The target is a glutaredoxin domain-containing protein from a viral metagenome.

Target sequence: MEFEEPSKTVYTIYSKSGCTFCTKVKKLLQEKNYAFDMIDCDEYLLDDKEGFLEFIKDRAGKEYRTFPIVFRCGNFVGGFTETKKLIDIEEVFAGF

Starting antibody Fv, numbered sequentially along each chain: VH: EVQLQESGPSLVKPSQTLSLTCSVTGDSSTKGGWSWIRKFPGNKLEYMGYINKKGKTGYHPSLKSRISITRDTSKNQHYLQLSSVTTEDTATYYCANGAFEYWGEGTLVTVSA VL: DIVLTQSPATLSVTPGDSVSLSCRASQSELLGFHWYQQKSHESPRLLIKYASQRESGIPSRFSGSGSGTDFTLSINSVETEDFGMYFCQQLEPGIATFGGGTKLEIK

Every structure, and every gain, loss or tie described here, is computed rather than measured.

The first step examines light-chain Y50Q/G94Y. Tyr50, in CDR-L2, packs against target Leu86 and hydrogen-bonds to Glu90, while Gly94, in CDR-L3, grazes target Val92 and Phe93. Predicted binding is greatly diminished, and no reliable pose emerges. Glutamine may not replace the ring's reach and packing, or the new tyrosine may crowd the interface.

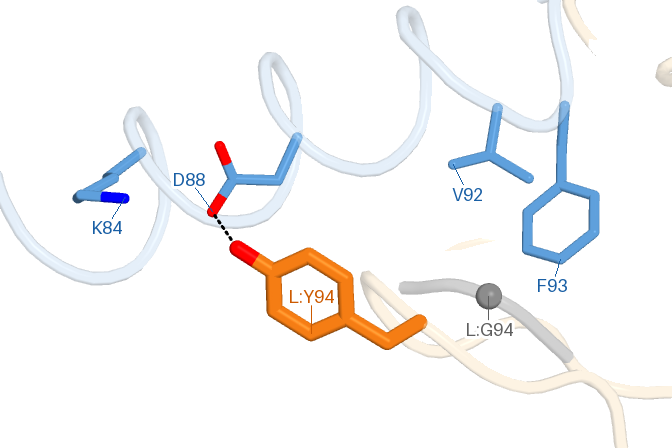
Light-chain G94Y near target Asp88, Val92 and Phe93, with the old side chain gray, the new one orange and target residues blue. Only one of the repeated predictions is pictured each time, with dashes for its possible hydrogen bonds; only those that persist from model to model count as bonds in the text.

Step two combines heavy-chain G32S/S35L/Y50E with light-chain E29Y. Heavy-chain Gly32 and Ser35 lightly touch the target around Val92 and Phe93, heavy-chain Tyr50 rests on target Val92, and light-chain Glu29 forms a salt bridge with target Lys62. The variant's predicted grip is far looser than before, and its placement is uncertain. Putting a charge beside a valine and removing a salt bridge are both plausible costs.

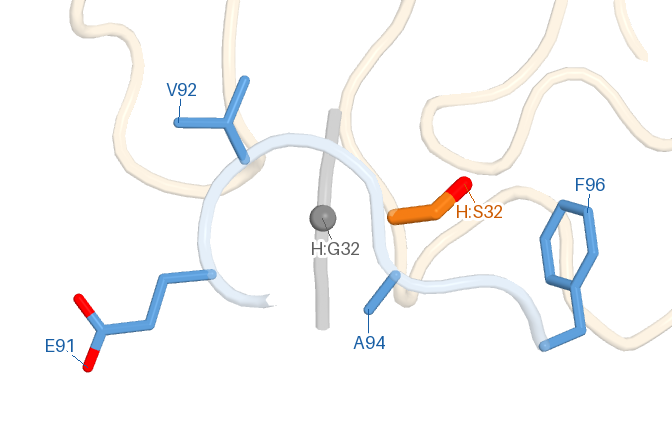
Heavy-chain G32S, overlaid on the earlier pose, near target Glu91, Val92 and Ala94.

Step three pairs heavy-chain A99V with light-chain L91F. Ala99, in CDR-H3, makes a backbone-to-backbone hydrogen bond with target Phe93, and Leu91 packs against target Ile89 and Phe93. Modelled binding falls far short of the running best, with no dependable pose. Both substitutions add hydrophobic bulk around the same target ring, where there may be little room.

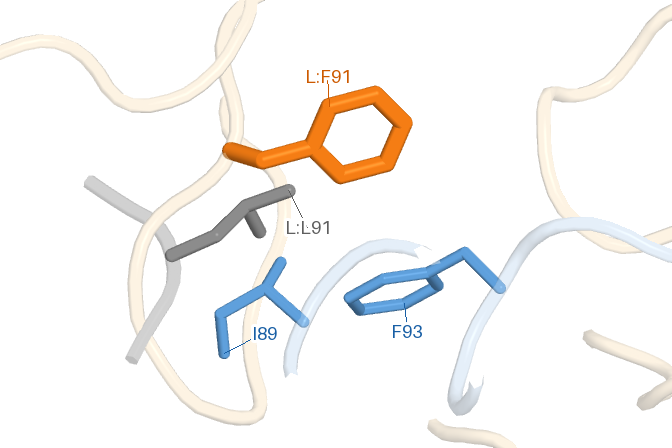
Light-chain L91F beside target Ile89 and Phe93.

Step four joins heavy-chain A99S to light-chain L31D/Y50F/L91F. Besides revisiting Ala99, Tyr50 and Leu91, it replaces Leu31 of CDR-L1, which lies against target Glu82, Lys85 and Leu86. The variant is predicted to be a much worse binder than the running best and cannot be placed with confidence. Aspartate would bring a negative charge near target Glu82, and Phe50 lacks the hydroxyl that reached target Glu90; either could contribute.

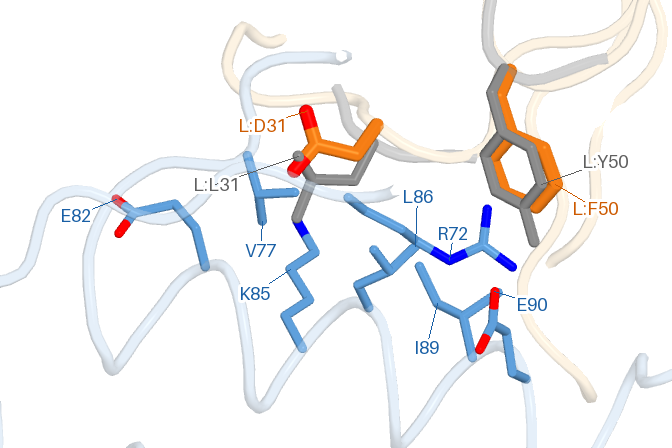
Light-chain L31D and Y50F, overlaid on the earlier pose, near target Glu82, Lys85, Leu86 and Glu90.

Step five examines heavy-chain T30Y/G33L/G98N with light-chain P93I. Thr30 contacts target Phe96, the backbone of Gly33 hydrogen-bonds to that of target Val92, Gly98 skims target Val92 to Ala94, and Pro93 sits against target Asp88 and Ile89. Computed binding drops sharply, and no trustworthy pose remains. Glycine lets backbones approach closely, so side chains here may push the partners apart.

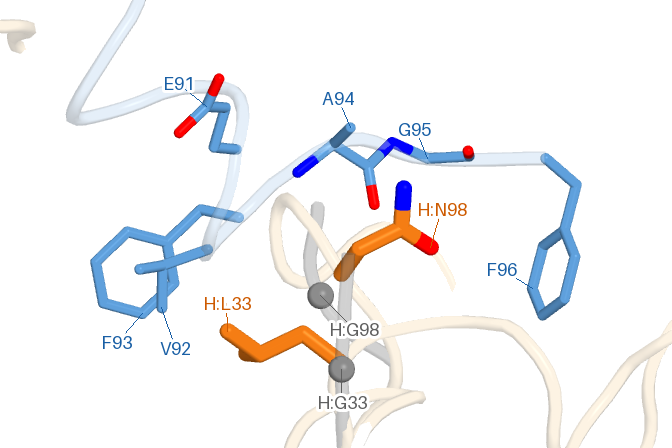
Heavy-chain G98N and G33L, overlaid on the earlier pose, along target Glu91 to Phe96.

Step six is heavy-chain N97G with light-chain L31P. Asn97 packs against target Phe96, and Leu31 against the target helix bearing Glu82, Lys85 and Leu86. The predicted grip is looser than before. Gly97 makes no lasting contact, and Pro31 keeps only target Leu86. Heavy-chain Val2 also leaves target Phe96, and light-chain Glu92 loses its salt bridge to target Lys85. The smaller residues probably leave both patches less well covered.

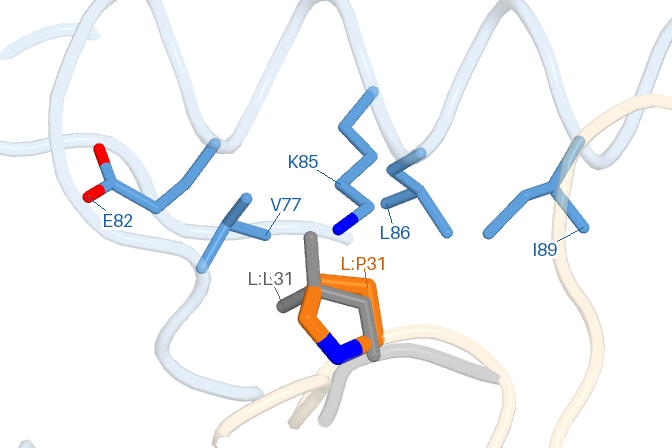
Light-chain L31P near target Glu82, Lys85 and Leu86.

Step seven combines heavy-chain S35V/Y50M/G98L with light-chain P93K. The original heavy-chain residues border target Val92 and Phe93, and Pro93 meets target Asp88 and Ile89. Predicted binding badly underperforms the running best, with no clear pose. Lysine might seem a natural partner for target Asp88, but any benefit could be swamped by crowding from Val35 and Leu98 or by the loss of the tyrosine ring.

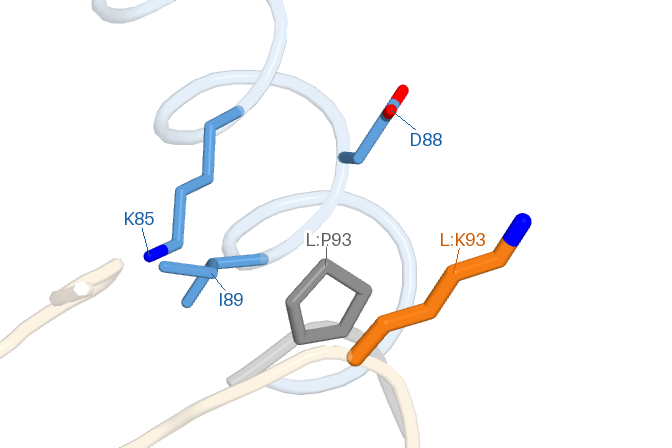
Light-chain P93K, overlaid on the earlier pose, near target Lys85, Asp88 and Ile89.

Step eight is heavy-chain G32S/S35I. Gly32 brushes target Glu91, Val92 and Ala94, and Ser35 brushes target Phe93. The variant is expected to bind far worse than the running best, and its pose is unresolved. Leucine, valine and isoleucine at position 35 have all accompanied large losses, suggesting a need for something small or polar, although none was tested alone.

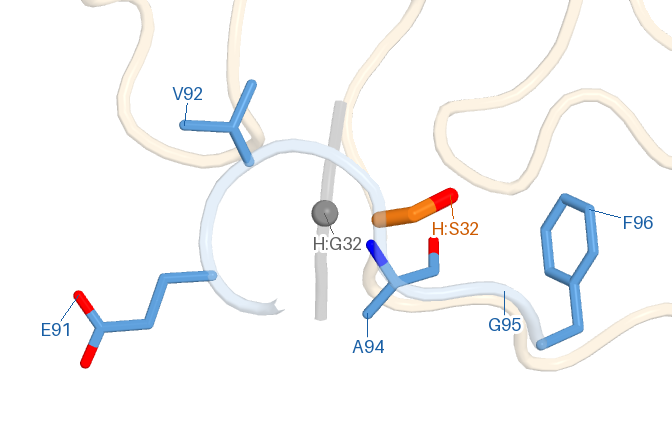
Heavy-chain G32S, overlaid on the earlier pose, near target Glu91, Val92 and Phe96.

Step nine examines heavy-chain T30S/G32N/A99S with light-chain S52N. Thr30 contacts target Phe96, Gly32 lies near target Val92, Ala99 bonds to the backbone of target Phe93, and Ser52 grazes target Asn75. Predicted binding is essentially unaffected, so the starting design remains the running best. Ser99 keeps the backbone bond and adds packing on target Gly95, while the other new residues make no consistent contact. Heavy-chain Val2, Trp34 and Asn97 lose target Phe96, so the contacts do not fully explain the tie.

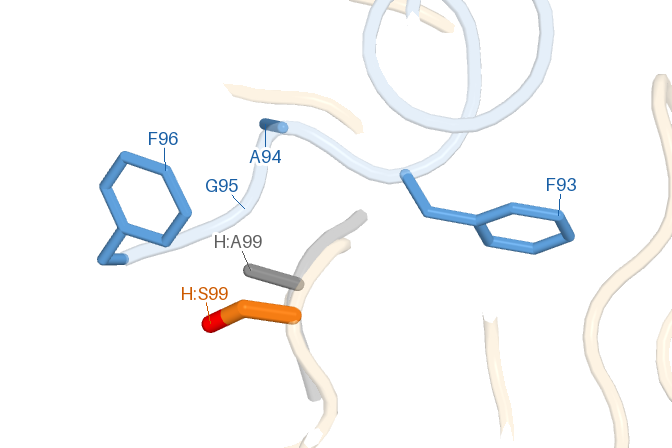
Heavy-chain A99S beside target Phe93, Ala94 and Gly95.

Step ten is light-chain E29D/L91E. Glu29 pairs with target Lys62, and Leu91 nestles against target Ile89 and Phe93. The modelled grip is much looser than before, with no convincing pose. Aspartate may be too short for the salt bridge, but the likelier cost is a carboxylate against two hydrophobic side chains, where it would shed water without finding a partner.

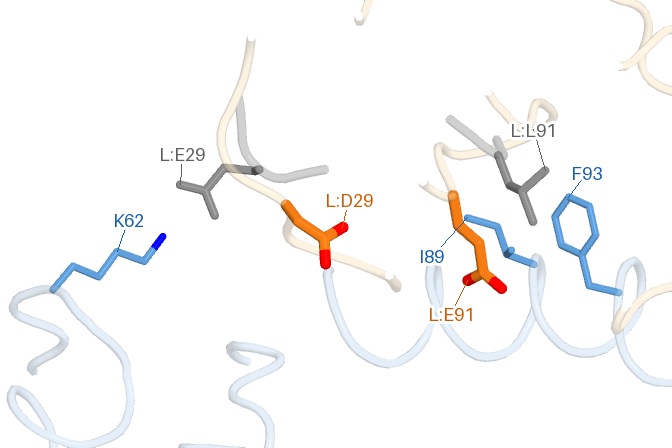
Light-chain L91E and E29D with target Lys62, Ile89 and Phe93.

Step eleven joins heavy-chain T30K/G98N/A99S to light-chain P93E. Thr30, Gly98 and Ala99 line the target's tail from Val92 to Phe96, and Pro93 packs on target Asp88 and Ile89. Predicted binding underperforms the running best. Asn98 hydrogen-bonds to the backbone of target Val92 and packs on Phe93, but Ser99 loses its backbone bond and Lys30 finds no stable contact. Glu93 touches target Lys85 while sitting near the like-charged Asp88. Light-chain Tyr50 loses target Leu86, and the salt bridge from light-chain Glu92 disappears. Repulsion and lost bonds probably outweigh the gains.

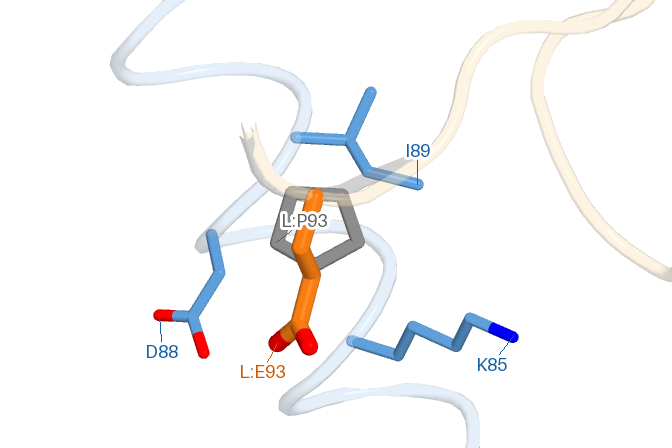
Light-chain P93E near target Lys85, Asp88 and Ile89.

Step twelve combines heavy-chain G32R with light-chain L30I/G32A/E92D. Heavy-chain Gly32 skims target Glu91, Val92 and Ala94. In the light chain, Leu30 has no regular contact, Gly32 grazes target Ile89, and Glu92 pairs with target Lys85. The variant is predicted to be a better binder and becomes the running best, carrying all its substitutions forward. Arg32 packs on target Phe96, Asp92 keeps the salt bridge, and Ile30 and Ala32 change little in their contacts, while light-chain Tyr50 loses target Leu86. The added cover on Phe96 may help, though no substitution is isolated.

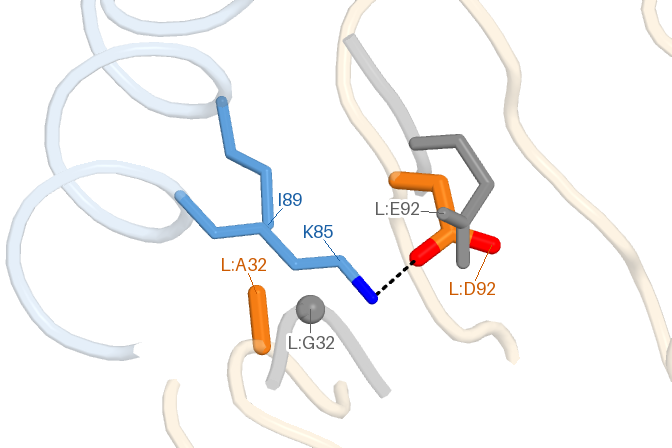
Light-chain E92D and G32A with target Lys85 and Ile89.

Step thirteen examines heavy-chain R32N with light-chain S52N. Arg32 lies against target Phe96, and Ser52 only just reaches target Asn75. Predicted binding is enhanced, and both substitutions enter the running best. Asn32 still packs on Phe96, suggesting that this contact needs no positive charge, and Asn52 hydrogen-bonds to target Asn75, a plausible source of the gain. Neither asparagine held a contact in step nine, so their value seems to depend on the surrounding residues.

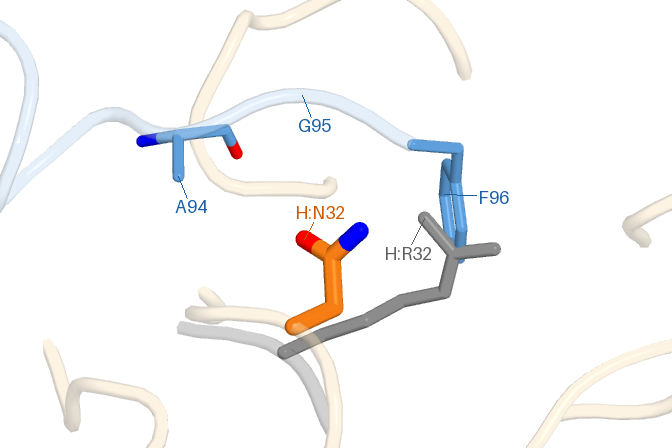
Heavy-chain R32N beside target Ala94, Gly95 and Phe96.

Step fourteen pairs heavy-chain N97T/G98D with light-chain G94N/A96D. Asn97 contacts target Phe96, while Gly98, Gly94 and Ala96 each lightly touch target Phe93. The predicted grip is far looser than before, and no credible pose is found. Surrounding that aromatic ring with larger polar groups, including two acids, probably costs both space and hydration.

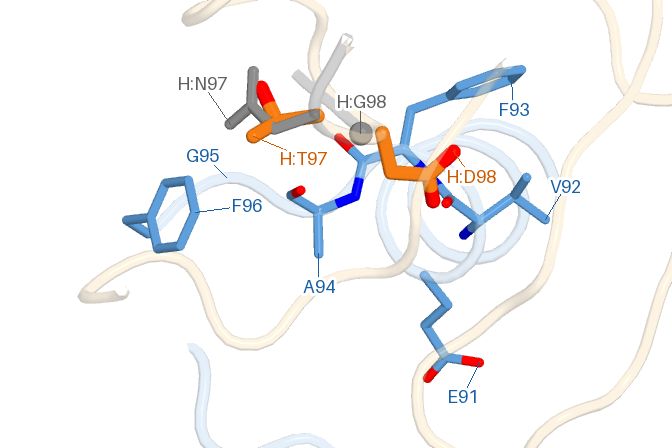
Heavy-chain G98D and N97T, overlaid on the earlier pose, near target Phe93, Ala94 and Phe96.

Step fifteen joins heavy-chain A99S to light-chain E29V/P93T/G94Y. In the running best, Ala99 bonds to the backbone of target Phe93 and Ala94, and Glu29 sits near the like-charged target Glu82. Pro93 packs on target Lys85, Asp88 and Ile89, and Gly94 grazes target Val92 and Phe93. Modelled binding falls far below the running best.

The pose shifts, with Tyr94 taking over Pro93's patch and reaching target Val92. Thr93 and Ser99 keep only glancing contacts, and Val29 has no steady one. Light-chain Ile30 gains target Asn75, and light-chain Leu31 trades target Glu82 and Lys85 for Arg72 and Ile89. The bond from light-chain Tyr50 to target Glu90 breaks. The bulky tyrosine may gain its packing by displacing the target from its hydrogen bonds.

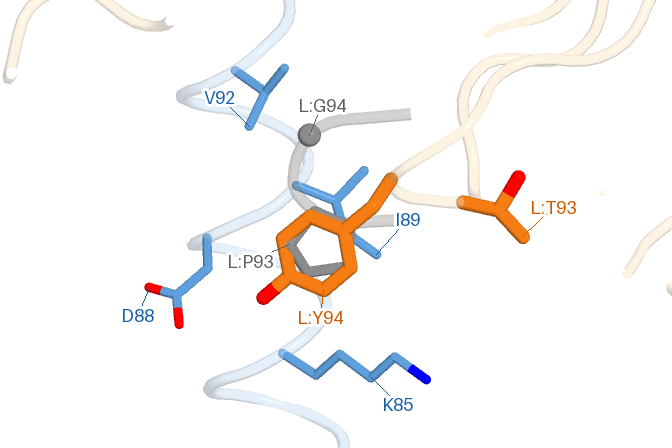
Light-chain G94Y and P93T near target Lys85, Asp88, Ile89 and Val92.

The best design overall comes from step thirteen and carries heavy-chain G32N and light-chain L30I/G32A/S52N/E92D. It is predicted to bind far better than the starting design, with moderate confidence in the modelled interface.

Final sequence: VH: EVQLQESGPSLVKPSQTLSLTCSVTGDSSTKNGWSWIRKFPGNKLEYMGYINKKGKTGYHPSLKSRISITRDTSKNQHYLQLSSVTTEDTATYYCANGAFEYWGEGTLVTVSA VL: DIVLTQSPATLSVTPGDSVSLSCRASQSEILAFHWYQQKSHESPRLLIKYANQRESGIPSRFSGSGSGTDFTLSINSVETEDFGMYFCQQLDPGIATFGGGTKLEIK

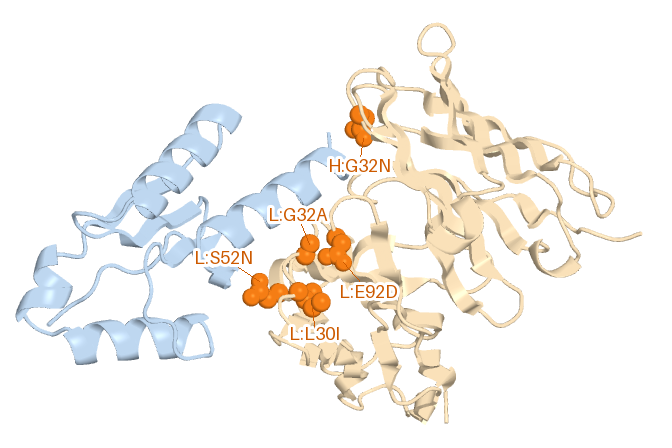
The final complex, with the target pale blue, the binder pale orange and side chains that differ from the start as orange spheres.

The predictions favor a close fit around the target's C-terminal helix and tail. Target Phe93 is held by heavy-chain Tyr47 and Phe100 and light-chain Leu91, with heavy-chain Ala99 bonding to the adjacent backbone. Target Phe96 is covered by heavy-chain Val2, Asp27, Asn32, Asn97 and Tyr102, and target Val92 by the ring of heavy-chain Tyr50. Along the helix, the favored light-chain residues are nonpolar: Leu31 against target Leu86, and Ala32, Leu91 and Pro93 against target Ile89. The favored polar partners, also in the light chain, are an acid at 92 for target Lys85, Tyr50 for target Glu90 and Asn52 for target Asn75.

Because substitutions always came in groups, the cautions are inferences. The predictions favor keeping heavy-chain 33, 35, 98 and 99 and light-chain 94 small, and keeping light-chain 91 a leucine rather than an aromatic or an acid. They argue against putting charges against target Phe93 or a new acid beside target Asp88, and against gaining packing at the expense of the backbone hydrogen bonds.